# Designing an antibody against an S-protein homolog

The target is an S-protein homolog from Handroanthus impetiginosus.

Target sequence: MAHILKKSVLFFLLYQFFFLQPMAKKCFLTDRFEVHVLNALPPNSPPLFAHCASGDDDLGNRTLSYPNQEFHWSFCESILHNTFFFCTLSWGPKHTYLIAYKSGWNSKCPSFVCTFAAKTDGIYFSGEIPVALKKVINW

Starting antibody Fv, with heavy (HC) and light (LC) chains each numbered sequentially: VH: EVQLVQSGAEVKKPGESLRISCKGSGYTFTDYYLTWVRQMPGKGLEWMGRIDPYNSKTNYSPSFQGHVTISADKSISTAYLQWSSLKASDTAMYYCARDDEFLLGVFEYWGQGTLVTVSS VL: DIQMTQSPSSLSASVGDRVTITCRASQSIESLLNWYQQKPGKAPKLLIYAASTLQSGVPSRFSGSGSGTDFTLTISSLQPEDFATYYCQQGYDSTSITFGQGTKVEIK

The two are predicted to dock like this:
């Protein structure tokens, strides 16, 4: 009786541990990356509009109205190494496109976190944690 | 310093095969798309296609799809443009160019060009 | 694909003249238009990207403007070294990039 109950409880706990956790946070055979788009504009600025997508996923239109507001997403790198995310950013009359992630960017984002921040003079990037922003695009 | 160095000029006959090269240095080769551009004598610039050297994924202009092959050997930081059977109309200057790190389709760095002459 | 039409095809101007070259896209490309200068026997040189952003090391007499479908390159005071052919190029569709046909600028 106790031996049978111990086996059933152990199986249930192992099921919860192995099958539920990987679905939430772990990637099969690849690394998980996270991309952040941050409003680093002054207070009382017009909103920052962002639209990011890949070939498979459209992340929708995002409005970032306040300083330090952000959105982010995470994804598993493709087993075929063909992951690509693209963003458009608009702030008042200013706008740009950018590559937000491309397969092989473990060299640019060694933390597995890529951060893009919009400032008054352009777009800044950091692949490190804590972030060390460097300008990469002029408006 | 970023450099793109192309292979030397070629003189060929119709029907011959050819592969020309573009070697990148001074940057991480697999982080950037690499583009080929044709310029026929006295004519404008024509985008032929690009490659992502990380995964070898290509995009071709419709005018060049099936007529050329773009490839890369990331172990030696080199991209290639290749014909299996040259035509006289392939006589042109061929440039390689590198995309910007974050801005698609902005070509800051160009190779010196490779002149290909195809004549009987 | 997106067709890029430049106007004029060629022009002649004197040193000191204001030169204007236009580029029209067959559909909106927002501000994703680049300008290149090419001298005979040389690779193209990037002048302007994102319609109006001047590339580092490019003289301030060059400027770009426009958005949507209509774009302009302006040389405010033409210099002898500005004899070249100028190309616009859209980067809006990065999988099918296109150039304008070119504008040849000749110095009188």
């Amino acid at each position: 009786m106790a031996h049978i109950l111990k086996k059933s409880v152990l199986f249930f706990l192992l099921y919860q541990f192995f099958f539920l956790q990987p679905m939430a946070k772990k990637c099969f055979l690849t690394d998980r990356f996270e991309v952040h788009v941050l409003n680093a504009l002054p207070p009382n600025s017009p909103p920052l509009f962002a639209h990011c997508a890949s070939g498979d996923d459209d992340l929708g239109n995002r409005t970032l109205s306040y300083p330090n507001q952000e959105f982010h997403w995470s994804f598993c790198e493709s087993i075929l190494h063909n992951t690509f995310f693209f963003c458009t950013l608009s702030w008042g009359p200013k706008h740009t496109y950018l590559i937000a992630y491309k397969s092989g960017w473990n060299s640019k984002c060694p933390s597995f976190v890529c951060t893009f921040a919009a400032k008054t003079d352009g777009i800044y990037f950091s692949g490190e944690i804590p972030v060390a922003l460097k300008k990469v695009i002029n408006w | 310093e970023v450099q793109l160095v192309q292979s030397g000029a070629e003189v060929k006959k119709p029907g011959e095969s050819l592969r020309i090269s573009c070697k990148g240095s001074g940057y991480t080769f697999t982080d950037y798309y690499l583009t080929w551009v044709r310029q026929m004598p006295g004519k404008g610039l024509e985008w032929m296609g690009r490659i992502d050297p990380y995964n070898s994924k290509t995009n071709y202009s419709p005018s060049f799809q099936g007529h050329v092959t773009i490839s890369a050997d990331k172990s030696i930081s080199t991209a290639y443009l290749q014909w299996s059977s040259l035509k006289a109309s392939d006589t042109a200057m061929y440039y390689c160019a590198r995309d910007d790190e974050f801005l698609l389709g902005v070509f800051e760095y160009w190779g010196q060009g490779t002149l290909v002459t195809v004549s009987s | 694909d997106i067709q890029m039409t430049q106007s004029p095809s060629s022009l002649s101007a004197s040193v000191g003249d204001r030169v204007t070259i236009t580029c029209r896209a067959s559909q909106s490309i927002e501000s994703l238009l680049n300008w290149y200068q090419q001298k005979p026997g040389k690779a193209p040189k990037l002048l302007i990207y994102a319609a109006s952003t001047l590339q580092s090391g490019v003289p301030s007499r060059f400027s770009g403007s426009g958005s949507g479908t209509d774009f302009t390159l302006t040389i405010s005071s033409l210099q002898p070294e500005d004899f070249a052919t100028y190309y616009c190029q859209q980067g809006y569709d990065s999988t099918s990039i296109t150039f304008g046909q070119g504008t040849k600028v000749e110095i009188k």

The structures and binding outcomes described here are all computed, not measured.

## 1. HC D52R

With D52R in HC CDR2, predicted affinity is much lower. D52 forms a salt bridge with target K102, whereas arginine puts a positive charge beside that lysine. Repulsion probably outweighs its new hydrogen bond to the target's S103 backbone. HC D31 also loses its salt bridge to target K108.

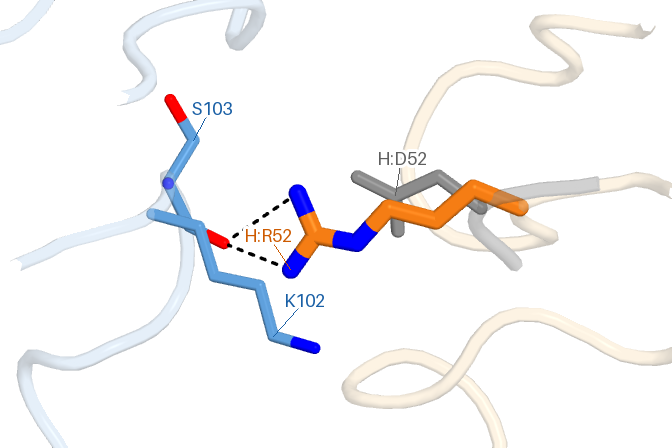
HC D52R near target K102 and S103, with the old side chain gray, the new one orange and target residues blue. In every panel, a dashed line is a polar contact in that particular model; the text follows the consensus of the predictions, so the two can differ.

## 2. HC L103Y

Replacing L103 in HC CDR3 with tyrosine sends computed binding sharply down. Leucine rests against target Y97 and I137, but tyrosine keeps only Y97. The larger, flatter side chain may fit this spot poorly.

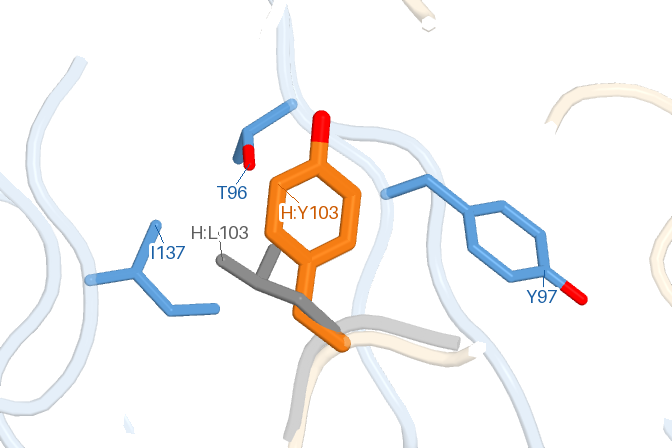
HC L103Y with target T96, Y97 and I137.

## 3. HC N55Y, HC L104M and LC T53E

This triple mutant is predicted to bind far more weakly. In the parent, HC N55 hydrogen-bonds to the target's H81 backbone, HC L104 meets F84 and I99, and LC T53 grazes N138 and W139. The mutant cannot be placed reliably, and no single replacement can be blamed.

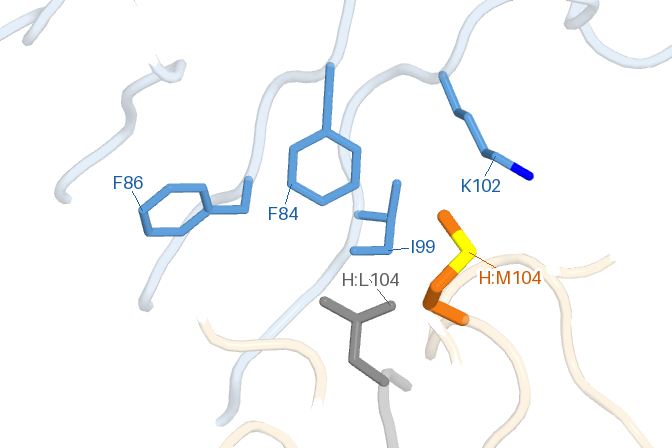
HC L104M with target F84, F86, I99 and K102.

## 4. HC T28I, HC Y32F and LC T95S

Predicted affinity is higher with these replacements, and the mutant becomes the parent. In HC CDR1, I28 brushes target S107, where threonine had no stable contact, and F32 skims K102 and K108 as tyrosine did. LC 95 makes no lasting contact either way. HC Y33 gains target I99 while HC L104 loses F84. These small changes do not clearly explain the gain.

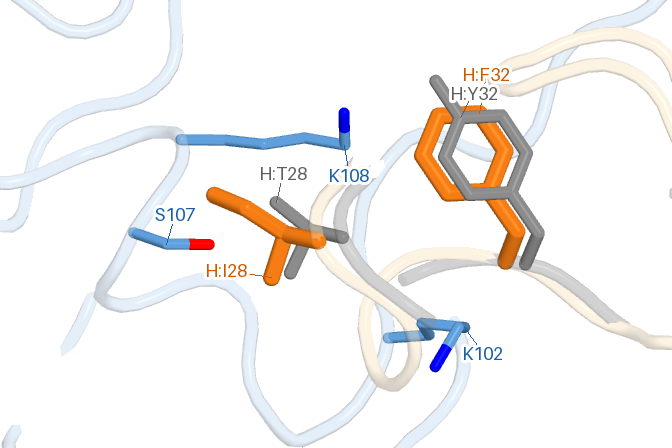
HC Y32F and T28I with target K102, S107 and K108.

## 5. HC F102I

Computed binding goes down steeply with F102I in HC CDR3. Phenylalanine nestles among target W105, F116, F125, V136 and I137, while its backbone hydrogen-bonds to that of I99. The mutant has no dependable binding position. Isoleucine is hydrophobic too, so the ring's size and shape likely matter.

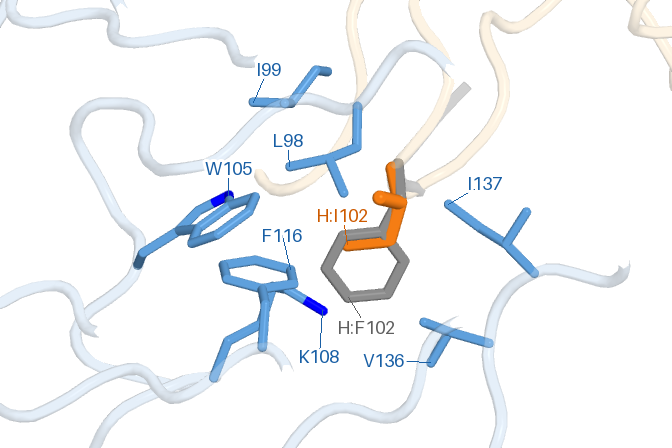
HC F102I with target L98, I99, W105, K108, F116, V136 and I137.

## 6. HC D100N and HC E101L

With this pair in HC CDR3, the antibody is predicted to bind more tightly, and both replacements carry forward. D100 had no persistent contact, but asparagine, which can donate hydrogen bonds, makes one to the target's V136 backbone. L101 gives up glutamate's salt bridge with target K108 and lies against both W105 and that lysine.

The antibody also shifts: HC I28 reaches target K134, HC F32 meets V136, and the HC T30 backbone switches its hydrogen bond from K102 to K108. Nonpolar contact and the new backbone bond may together outweigh the lost charge pair.

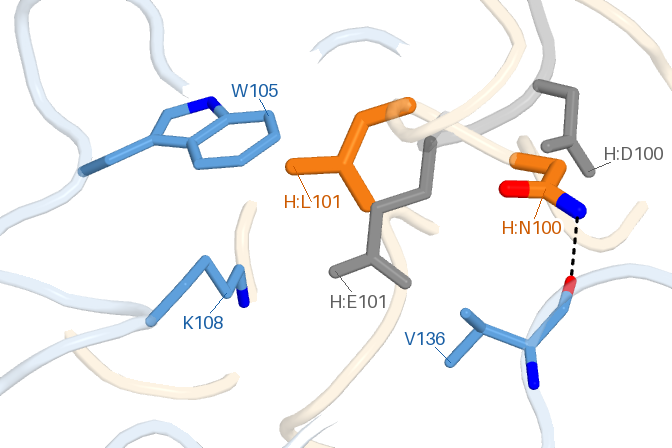
HC E101L and D100N with target W105, K108 and V136.

## 7. HC L103E and HC L104F

For these two CDR3 replacements, predicted affinity is far lower. The parent's L103 touches target Y97 and I137 and makes a backbone hydrogen bond to Y97, while L104 touches I99. How the mutant sits is uncertain. A charge on this hydrophobic surface, a bulkier ring, or both could be responsible.

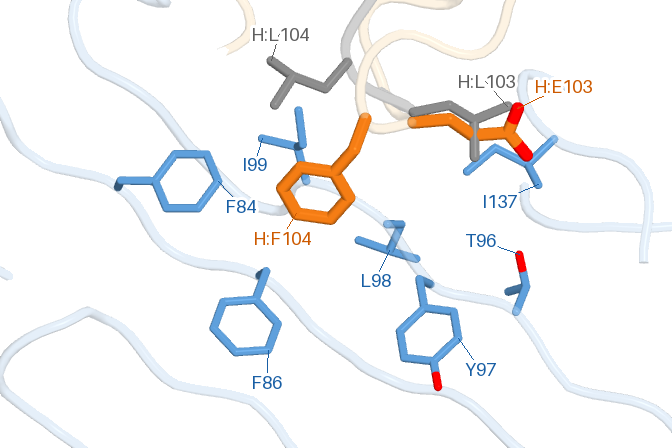
HC L104F and L103E with target F84, F86, T96, Y97, L98, I99 and I137.

## 8. HC F32W

The F32W mutant is predicted to bind much more weakly. Tryptophan still meets target V136, but HC Y33 loses K108 and HC D52 loses its hydrogen bond to S107. The larger ring may nudge these residues out of place without adding a partner of its own.

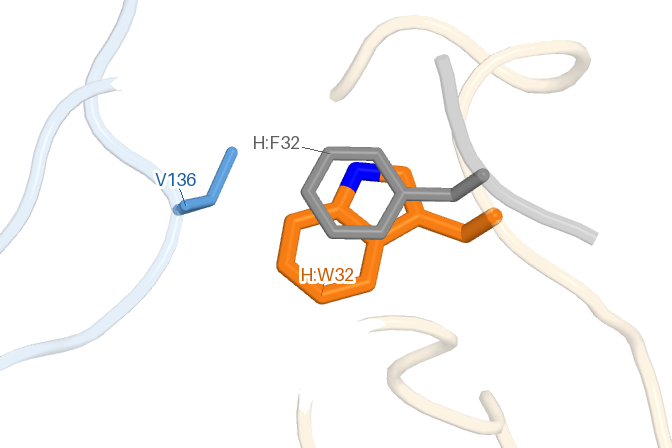
HC F32W with target V136.

## 9. LC L32F

Computed binding goes up with L32F in LC CDR1, making this the new parent. Leucine leaned on target Y97, whereas phenylalanine reaches F86 and I99. Elsewhere, HC L104 regains target F84, HC D31 meets F125, and HC Y54 meets P110. The ring plausibly covers this hydrophobic strand surface better and helps settle the heavy chain.

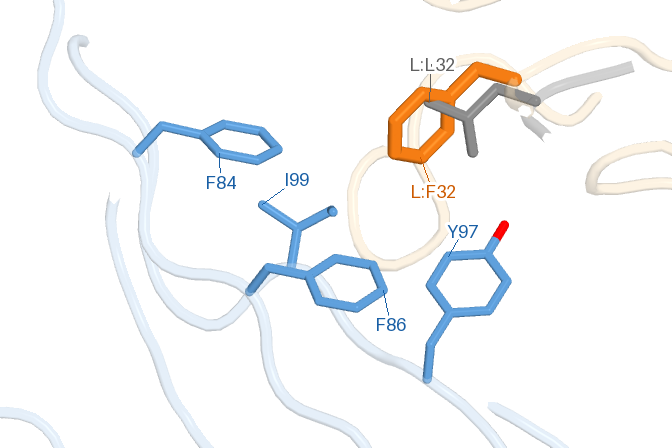
LC L32F with target F84, F86, Y97 and I99.

## 10. HC D52H

Histidine in place of HC D52 leaves predicted affinity much lower. In the current parent, aspartate hydrogen-bonds to target S107 and forms a salt bridge with K108. Histidine is bulkier and lacks the negative charge, which may be why no convincing complex emerges.

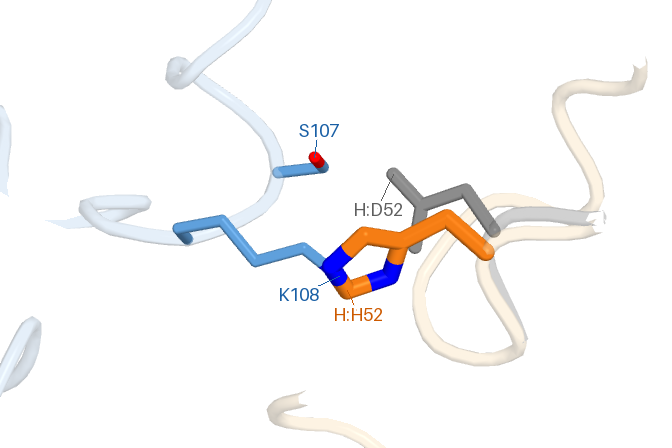
HC D52H laid onto the parent's pose, with target S107 and K108.

## 11. HC D52S and HC F102G

When D52S and F102G come together, computed binding drops heavily. Serine cannot keep the salt bridge to target K108, and glycine has no side chain to fill the hydrophobic site around W105, F116 and F125. The mutant's placement is unreliable, and either loss might be enough.

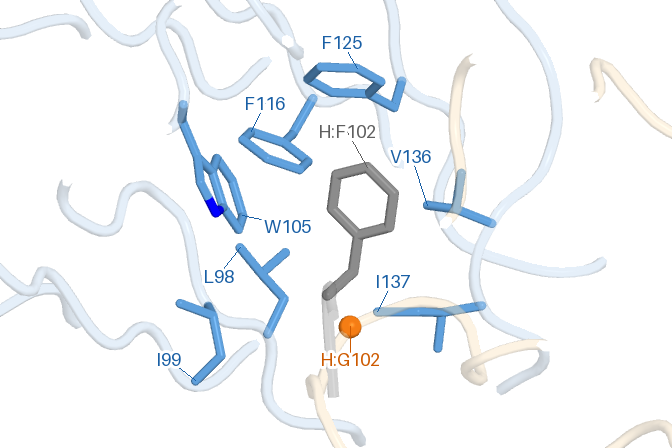
HC F102G laid onto the parent's pose, with target L98, I99, W105, F116, F125, V136 and I137.

## 12. HC L101E, HC L104I and LC F32L

This combination is predicted to bind far more weakly. HC E101 restores the salt bridge with target K108 but loses W105. HC I104 keeps F84 and I99 while dropping K102, and LC L32 retreats from F86 and I99 to Y97. The LC reversal undoes mutant 9 and probably contributes, though the effects cannot be separated.

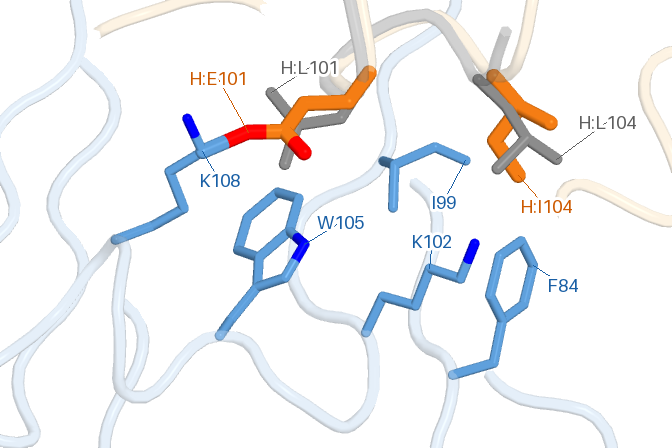
HC L104I and L101E with target F84, I99, K102, W105 and K108.

## 13. HC Y33W and LC F32P

Predicted affinity is substantially lower with this pair. In HC CDR1, W33 only grazes target K108, which tyrosine lay against. LC P32 loses F86 and I99 and finds no lasting partner. A new salt bridge between HC D31 and target K134 apparently cannot offset the reduced packing.

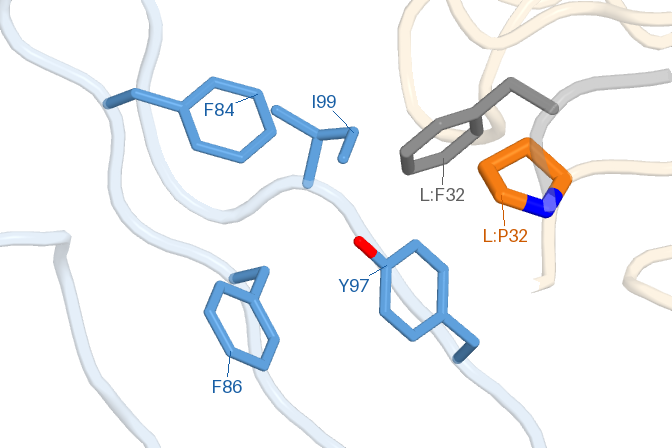
LC F32P with target F84, F86, Y97 and I99.

## 14. HC D31G, HC F32Y and HC L101E

These three replacements take computed binding a long way down. G31 loses target F125, Y32 loses V136, and E101 trades W105 for a salt bridge with K108. The antibody slides toward its starting arrangement, with HC D52 again paired with target K102. As in mutant 12, the restored charge pair seems a poor exchange for nonpolar contacts, although L101E is never tested alone.

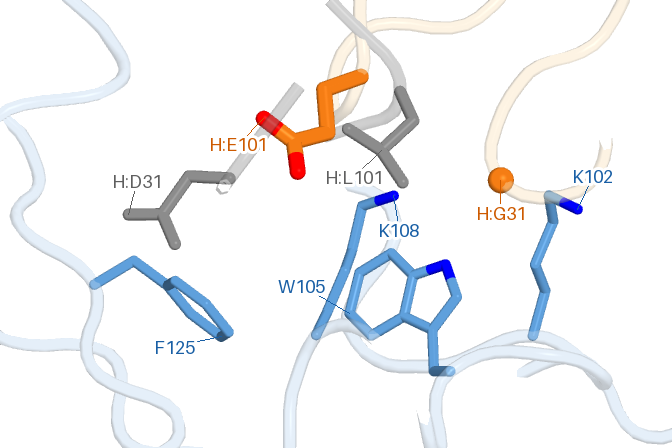
HC L101E and D31G with target K102, W105, K108 and F125.

## 15. HC D52Y

With D52Y, the antibody is predicted to bind much more weakly. Tyrosine puts a large neutral ring where aspartate engaged target S107 and K108, and the complex cannot be modelled with confidence. Like the other replacements here, it removes the negative charge, suggesting that pairing with a lysine matters.

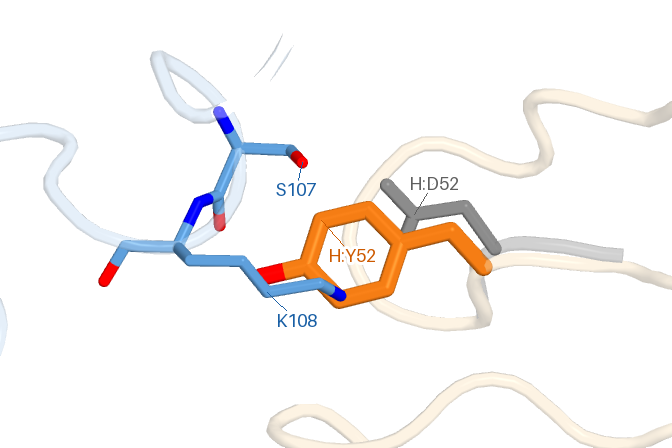
HC D52Y laid onto the parent's pose, with target S107 and K108.

## What this target wants

The best design is mutant 9, carrying HC T28I, Y32F, D100N and E101L with LC L32F and T95S. Its interface is confidently modelled, and its predicted affinity is far higher than the starting antibody's.

Final sequence: VH: EVQLVQSGAEVKKPGESLRISCKGSGYIFTDFYLTWVRQMPGKGLEWMGRIDPYNSKTNYSPSFQGHVTISADKSISTAYLQWSSLKASDTAMYYCARDNLFLLGVFEYWGQGTLVTVSS VL: DIQMTQSPSSLSASVGDRVTITCRASQSIESFLNWYQQKPGKAPKLLIYAASTLQSGVPSRFSGSGSGTDFTLTISSLQPEDFATYYCQQGYDSSSITFGQGTKVEIK

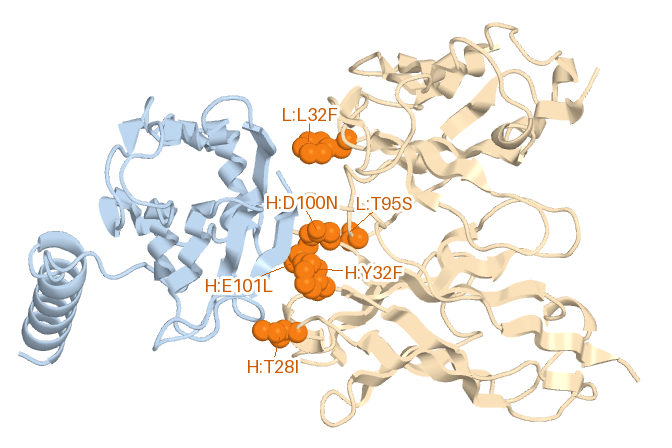
The final complex, with the target pale blue, the antibody pale orange and side chains that differ from the start as orange spheres.

The predictions favor a hydrophobic HC CDR3 against the target's strands. HC 102 calls for phenylalanine among target W105, F116, F125, V136 and I137. Leucine suits HC 103, beside Y97 and I137, and the backbones of these two antibody residues hydrogen-bond to I99 and Y97. HC L104 and an aromatic ring at LC 32 extend the coverage over target F84, F86 and I99. HC N100 and L101 are favored as a pair, reaching the V136 backbone and W105.

At the target's S107–K108 loop, the models prefer a small acidic side chain at HC 52, with HC Y33 alongside the lysine. Phenylalanine at HC 32 fits against target V136.

The predictions argue against removing the charge at HC 52, shrinking HC F102, or enlarging HC 32 to tryptophan or HC 103 to tyrosine. Mutants that gain a salt bridge while giving up hydrophobic contacts also fare poorly in the models.